Side-chain edits in a minibinder against rubrerythrin

Target, rubrerythrin from Clostridia (possibly a single domain): MNPLEYAIKMELDGVDYYNNQAELNKDNELYNVFKEMAKDEMTHAEILKNKMDEFTFELKDDRNLEKAKMSMLH

Starting binder, 94 residues: MSEFERKMREFIDEYIAKIEEAEDEDDVIFWMLDFFREAKRRKRELGGKDPRYALIMRSLLRKLYSAFLKAKSKEELLEAIEEIKEEIMEEIRQ

In silico complex, binder last:
Amino acid sequence: MNPLEYAIKMELDGVDYYNNQAELNKDNELYNVFKEMAKDEMTHAEILKNKMDEFTFELKDDRNLEKAKMSMLH
Amino acid sequence: MSEFERKMREFIDEYIAKIEEAEDEDDVIFWMLDFFREAKRRKRELGGKDPRYALIMRSLLRKLYSAFLKAKSKEELLEAIEEIKEEIMEEIRQ
């Protein structure tokens, strides 16, 4: 999985995070704030997908890529 | 200057420096993705402590993603991030 694919997965995990936060706050004014943050995460995923289609390459900096994978995946 | 304002300026300046040192498009993309990842991590952390600061992180992320989508060069991206930095500092001071 290239770094853009990992980042898109993180955005989708963010959607779940903020939907859960919204549920925890469904009886107060923060509900809508967290629902909007979940929508933001979905928009971010769409932006990264568009950038991935725009770029025809994988990231080639093996040191930076390996560090990113280790920090994000485990 | 508040501690949050100082930390935010340092955070943004750190990534400006990394992107400025990037020699190719792959490195620029890598550092922008890392910038997004760390900003989102900080936003989640702040949401458990101070929702106002989490909303400022939301503003930062919206602006950064827009700049990433629109910029056609490293120089254009760096200019946009410098402007975003000052806009965020103003939001913190409000």
């Amino acid at each position: 999985m290239n770094p853009l694919e990992y980042a898109i997965k993180m955005e989708l995990d963010g959607v779940d995070y903020y939907n859960n936060q919204a549920e925890l706050n469904k009886d107060n004014e923060l509900y809508n704030v967290f629902k909007e943050m979940a929508k933001d995460e979905m928009t971010h995923a769409e932006i990264l997908k568009n950038k991935m289609d725009e770029f025809t390459f994988e990231l080639k900096d093996d040191r930076n890529l390996e560090k990113a994978k280790m920090s994000m995946l485990h | 200057m508040s501690e949050f304002e100082r930390k935010m300026r340092e955070f943004i300046d750190e990534y400006i420096a990394k992107i400025e040192e990037a020699e190719d498009e792959d490195d620029v993309i890598f550092w922008m993705l890392d910038f997004f990842r760390e900003a989102k991590r900080r936003k989640r952390e702040l949401g458990g402590k101070d929702p106002r600061y989490a909303l400022i992180m939301r503003s930062l992320l919206r602006k950064l993603y827009s700049a990433f989508l629109k910029a056609k060069s490293k120089e254009e991206l760096l200019e946009a991030i410098e402007e975003i930095k000052e806009e965020i500092m103003e939001e913190i001071r409000q």

The target site is mostly helical, with nonpolar residues such as Leu4, Met37 and Leu48 alongside the acidic Glu11, Asp40 and Glu41. The binder meets it with its second and third helices. Every structure and outcome here comes from computation, and none from experiment.

1. Is binding to the target enhanced by D26K? No, it is predicted to be essentially unaltered. In helix 2, binder Asp26 rests against target Leu59, whereas lysine reaches target Phe55. Neither forms a salt bridge, which may be why reversing the charge matters little. The starting design remains the incumbent, the best so far and the basis for the next mutant.

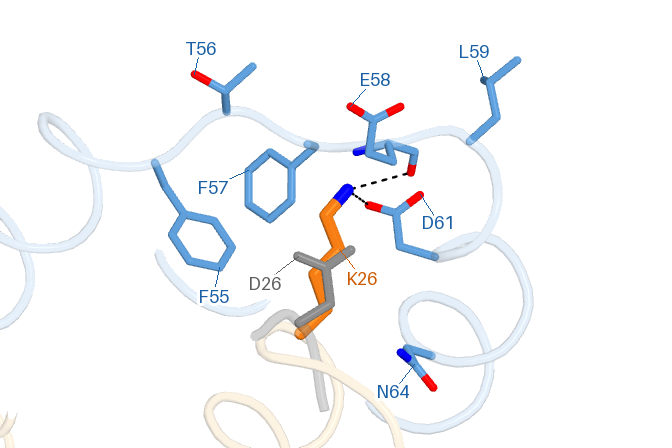
D26K near target Phe55 and Leu59, with the old side chain gray, the new one orange and target residues blue. Throughout, dashed lines are the polar contacts of just the one model drawn; the description keeps to bonds found in a majority of the models.

2. Can you say whether L61N raises binding? It doesn't; computed binding is flat, and the incumbent stays. Binder Leu61, in helix 3, only grazes target His44, and asparagine is similarly peripheral. Elsewhere, binder Arg62 gains contact with target Asp40, while binder Arg37 leaves target Met72 and binder Lys40 loses its hydrogen bond to target His44.

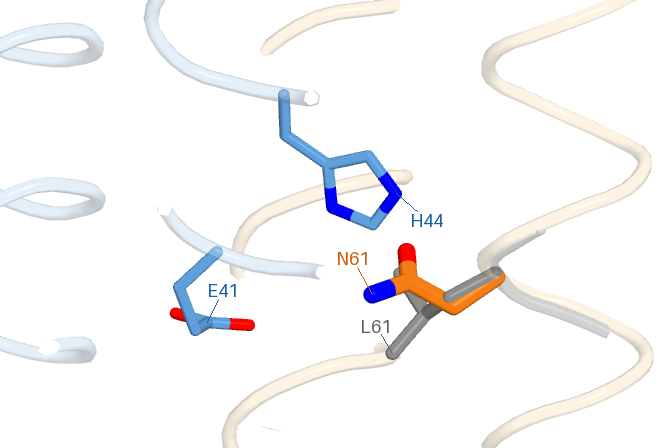
L61N beside target Glu41 and His44.

3. How does L69G affect recognition of the target? Predicted recognition improves greatly, and this mutant becomes the incumbent. Binder Leu69, in helix 3, lies against target Ile47, while glycine merely skims target Ile47, Lys51 and Glu54. Other contacts also vanish, including the salt bridge from binder Lys43 to target Glu41. These losses do not explain the gain, though removing the side chain may relieve crowding.

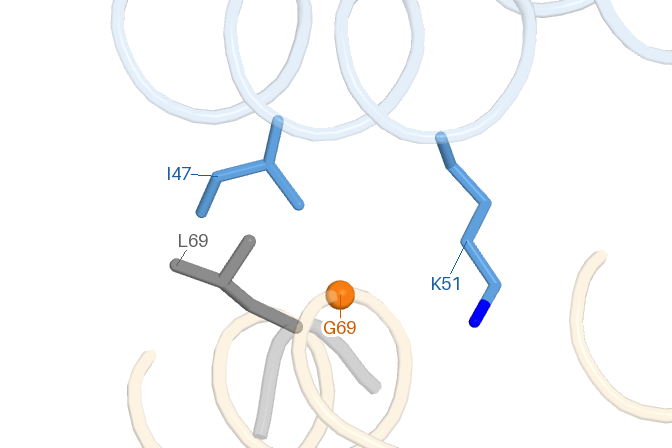
L69G beside target Ile47 and Lys51.

4. Is binding enhanced by K72R? No, modelled binding is essentially unaltered, so the edit is dropped. Binder position 72 lies in a loop, where neither positively charged side chain makes lasting contact with the target.

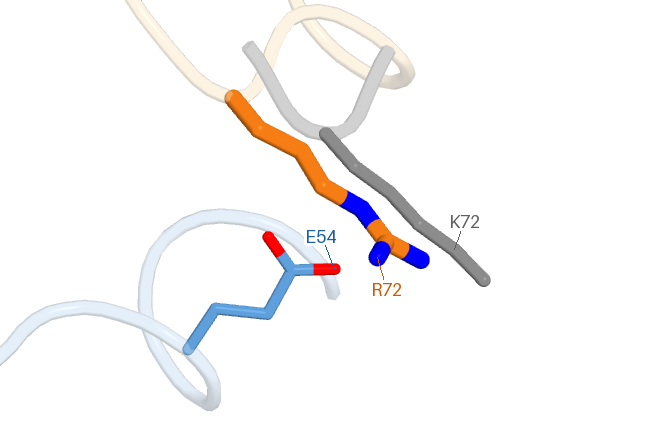
K72R with target Glu54.

5. Does R37Q raise binding? It doesn't; predicted binding is flat, and the incumbent stands. Binder Arg37, in helix 2, hydrogen-bonds to the backbone of target Ser71 and leans on target Met72 and His74. Glutamine settles against target Met10 instead, so the arginine's contacts appear replaceable.

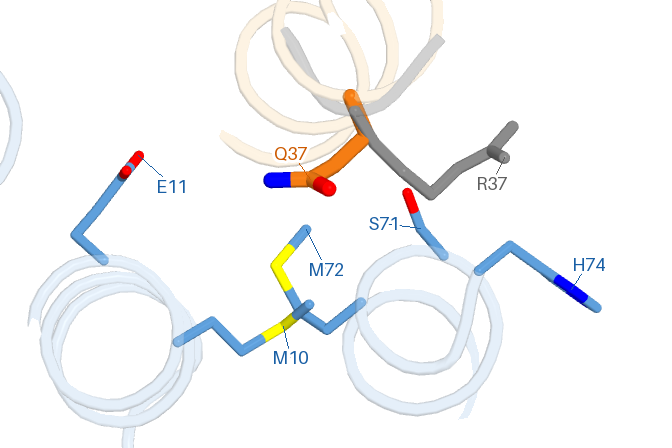
R37Q among target Met10, Ser71, Met72 and His74.

6. What does Y65Q do to recognition? Predicted recognition suffers badly, and tyrosine is kept. From helix 3, binder Tyr65 hydrogen-bonds to target Glu11 and presses against target His44 and Leu48. The mutant cannot be placed reliably on the target, so its contacts are unknown. Glutamine can form hydrogen bonds too, but probably lacks the reach and broad packing face of the ring.

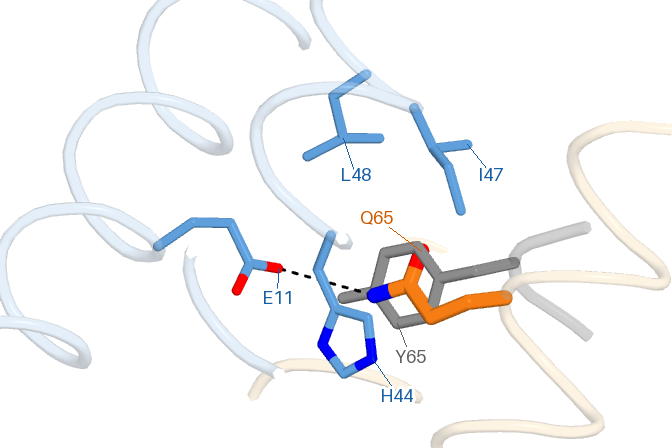
Y65Q with target Glu11, His44, Ile47 and Leu48.

7. Is binding enhanced by I29W, F30D and R37N together? No, it is predicted to be greatly diminished, and the incumbent holds. All sit in helix 2. Binder Ile29 contacts target Leu4 and Phe57; the bulkier tryptophan keeps Leu4 but trades Phe57 for target Lys51, Met52 and Phe55. Binder Asp30 loses the phenylalanine's contacts with target Lys67 and Ser71, and binder Asn37 only brushes target Met10. The binder also shifts on the target, and no single edit can be blamed.

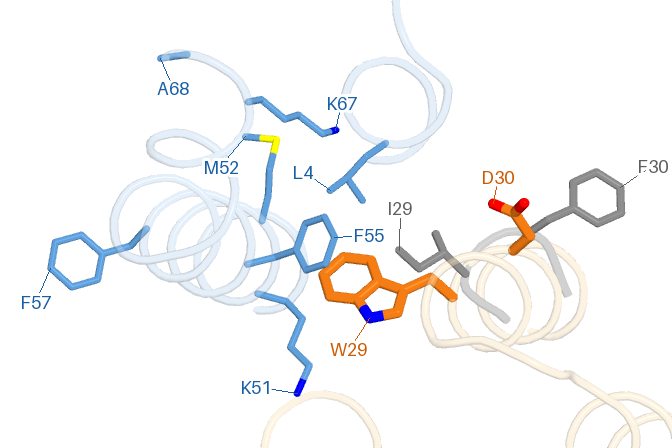
I29W and F30D among target Leu4, Phe55, Phe57 and Lys67.

8. Can you say whether combining D27E, G47I and M57L raises binding? It does in the prediction, and all three edits enter the incumbent. In helix 2, binder Gly47 has no stable contact, whereas isoleucine nestles against target Phe34 and Met37. Binder Glu27, in the same helix, loses the aspartate's salt bridge to target Lys67, and binder position 57 in helix 3 stays off the interface. Binder Lys43 and Tyr65 also gain contact with target Met37 and Ile47, respectively. The added nonpolar packing is a plausible cause, but no mutant separates the edits.

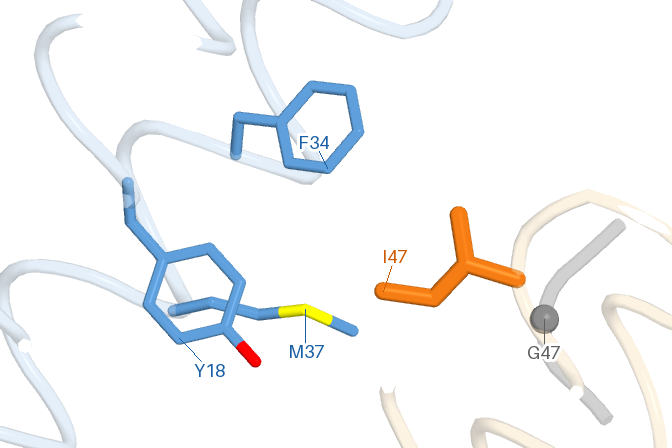
G47I beside target Tyr18, Phe34 and Met37.

9. What is the effect of L33G on recognition? Computed recognition suffers severely, so leucine stays. Binder Leu33, in helix 2, fits against target Pro3, Ala7 and Leu48, while glycine makes only glancing contact with target Ser71. The edit probably leaves a hollow over this nonpolar patch and may also loosen the helix.

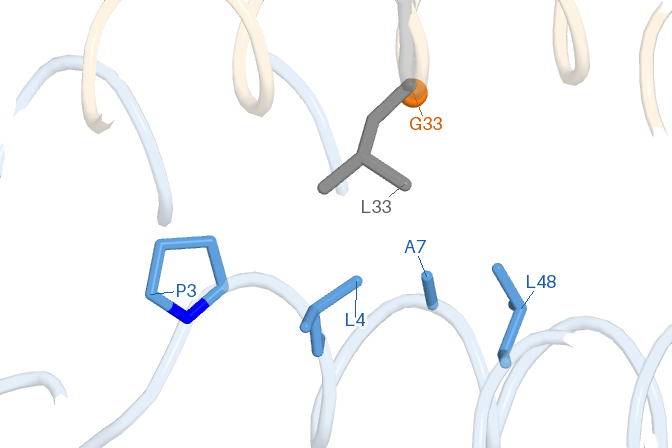
L33G with target Pro3, Leu4, Ala7 and Leu48.

10. Does E25I enhance binding? No, predicted binding is essentially unaltered, and the incumbent is retained. Binder Glu25, in helix 2, hardly reaches target Phe55, whereas isoleucine sits against it. Binder Lys72 gains a salt bridge to target Glu54, but binder Ile29 loses target Phe57, so the changes may cancel.

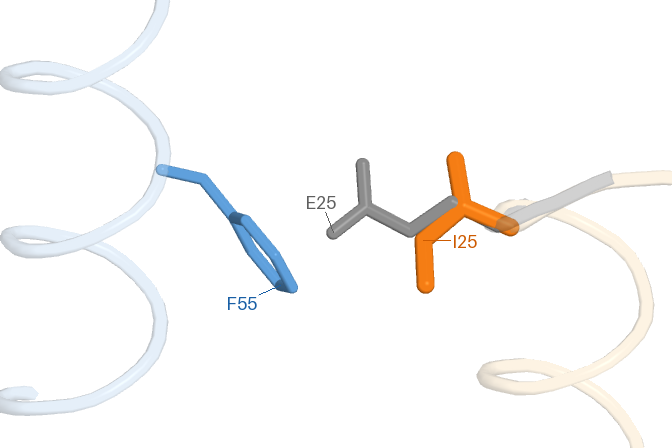
E25I beside target Phe55.

11. Does G69N raise binding? It doesn't; it lowers predicted binding, and glycine stays. Binder Asn69 presses on target Ile47, which glycine only skims. Meanwhile, binder Phe68 loses target Leu4, and binder Ala71 loses its backbone hydrogen bond to target Lys51. Since leucine and asparagine both fare worse than glycine, a side chain here may obstruct close approach whatever its polarity.

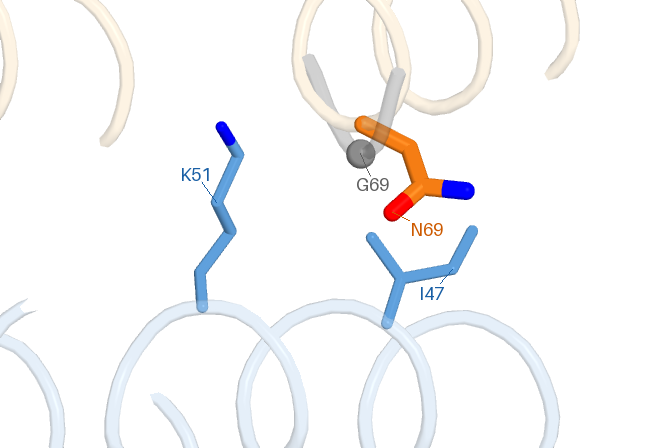
G69N beside target Ile47 and Lys51.

12. How do F30D, L33V and R37E together affect recognition? Modelled recognition suffers greatly, and none is kept. Binder Asp30 gives up the ring's contacts with target Lys67 and Ala68. The shorter binder Val33 retains target Ala7 but not Pro3 or Leu48. Binder Glu37 loses the arginine's hydrogen bonds to target Ser71 and His74 and brings negative charge close to target Glu11. Lost packing and repulsion could both contribute.

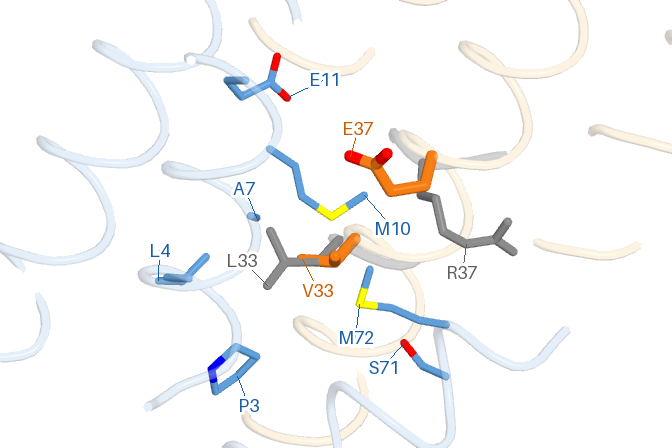
L33V and R37E among target Pro3, Ala7, Glu11 and Ser71.

13. Is binding enhanced by R58A? No, it is computed to be essentially unaltered, leaving the incumbent in place. Binder Arg58, in helix 3, forms salt bridges with target Glu36 and Asp40, which alanine cannot do. Other residues may compensate, since binder Lys43 now pairs with target Glu41 and binder Arg62 meets target Asp40.

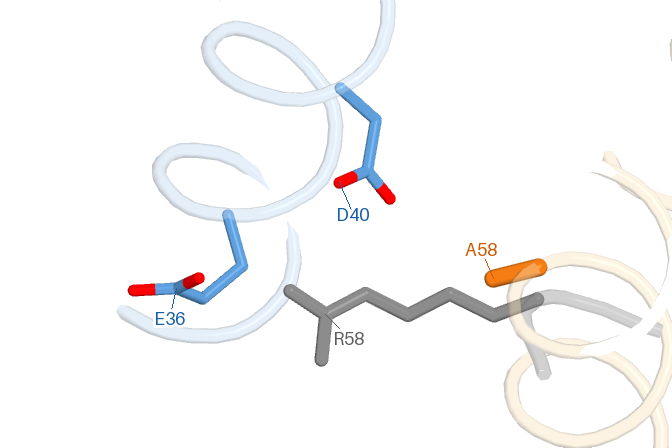
R58A beside target Glu36 and Asp40.

14. Can you say whether I29R raises binding? It doesn't; it sharply lowers predicted binding, and isoleucine stays. Binder Ile29 lies among target Leu4, Phe55 and Phe57, while arginine retains only Leu4. A flexible, charged side chain seems poorly suited to this hydrophobic cluster.

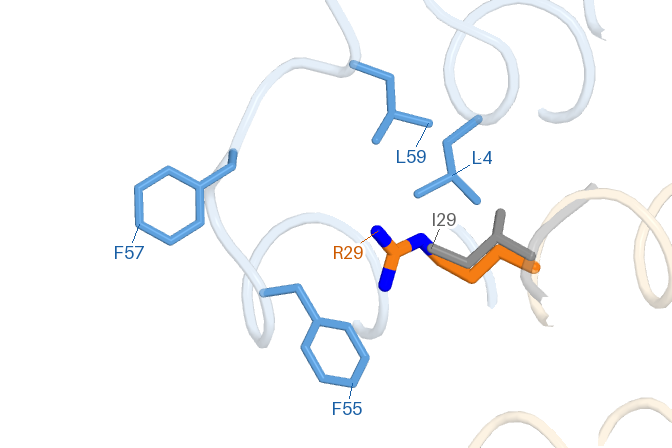
I29R among target Leu4, Phe55, Phe57 and Leu59.

15. What happens to recognition with I29F, F36M and R58K? It is predicted to suffer heavily, so the incumbent stands. Binder Phe29 keeps target Phe55 but loses Leu4 and Phe57. Binder Met36, in helix 2, loses the phenylalanine's faint contact with target Leu48, and binder Lys58 pairs with target Asp40 but no longer Glu36. Because position 58 tolerates alanine, a poor fit at 29 or a change at 36 seems likelier, though neither edit is tested alone.

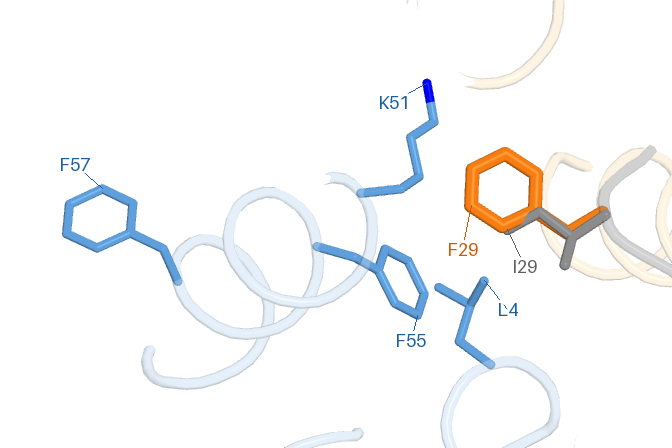
I29F among target Leu4, Lys51, Phe55 and Phe57.

16. Is binding enhanced by P51L? Yes, predicted binding is enhanced, and this mutant becomes the incumbent. Binder Pro51, in helix 3, has no persistent target contact, but leucine reaches target Leu30 and Val33. Covering these nonpolar residues apparently outweighs the lost packing between binder Lys40 and target His44.

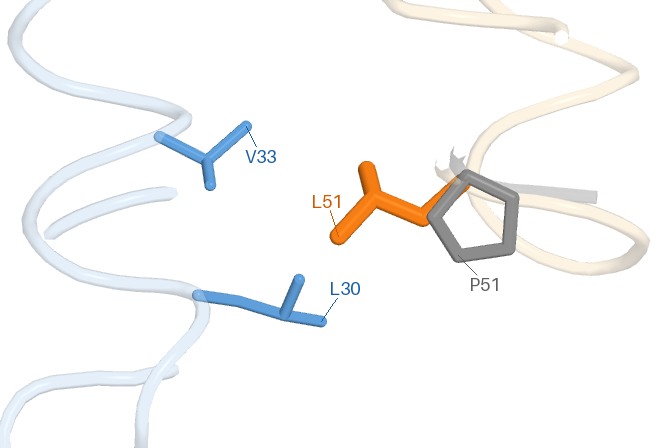
P51L beside target Leu30 and Val33.

17. Does F30D alone raise binding? It doesn't; modelled binding is flat, and the edit is not carried forward. Binder Phe30 now only grazes target Ala68 and Ser71, and aspartate just brushes target Pro3 as the binder shifts position. This suggests that the accompanying edits drive the losses in mutants 7 and 12, although those are built on different incumbents.

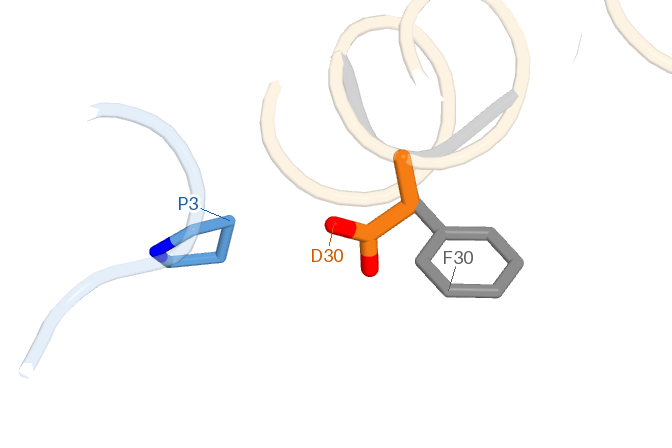
F30D near target Pro3, with the old binder laid onto the new pose.

The best design overall is mutant 16, which carries D27E, G47I, P51L, M57L and L69G. It is predicted to bind far better than the start, and its interface is modelled with confidence.

Final binder: MSEFERKMREFIDEYIAKIEEAEDEDEVIFWMLDFFREAKRRKRELIGKDLRYALILRSLLRKLYSAFGKAKSKEELLEAIEEIKEEIMEEIRQ

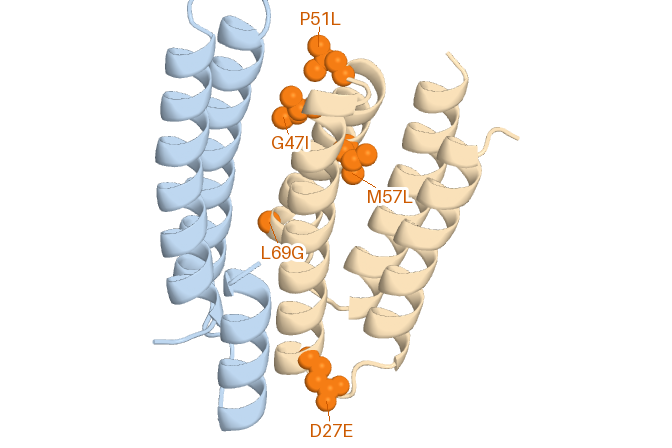
The final complex, with the target pale blue, the binder pale orange and side chains that differ from the start as orange spheres.

The predictions favor a binder anchored by Ile29 and Leu33 on the nonpolar surface around target Leu4, and by Tyr65, which combines ring packing with a hydrogen bond to target Glu11. They favor glycine at binder position 69, facing target Ile47, and leucine at binder position 51, against target Leu30 and Val33. Isoleucine at binder position 47 appears to suit target Phe34 and Met37, though its support comes from a combined mutant. Binder Lys40, which pairs with target Glu11 and Glu41, and binder Phe68, against target Leu48 and Lys51, belong to the interface but are never varied.

The predictions disfavor arginine at binder position 29, glycine at 33, glutamine at 65 and added bulk at 69. Less certainly, they argue against aromatic rings at 29 and an acid at 37, near target Glu11. Binder positions 25, 26, 30, 37, 58, 61 and 72 tolerate the single edits tried, suggesting that well-fitted nonpolar packing counts for more here than peripheral salt bridges.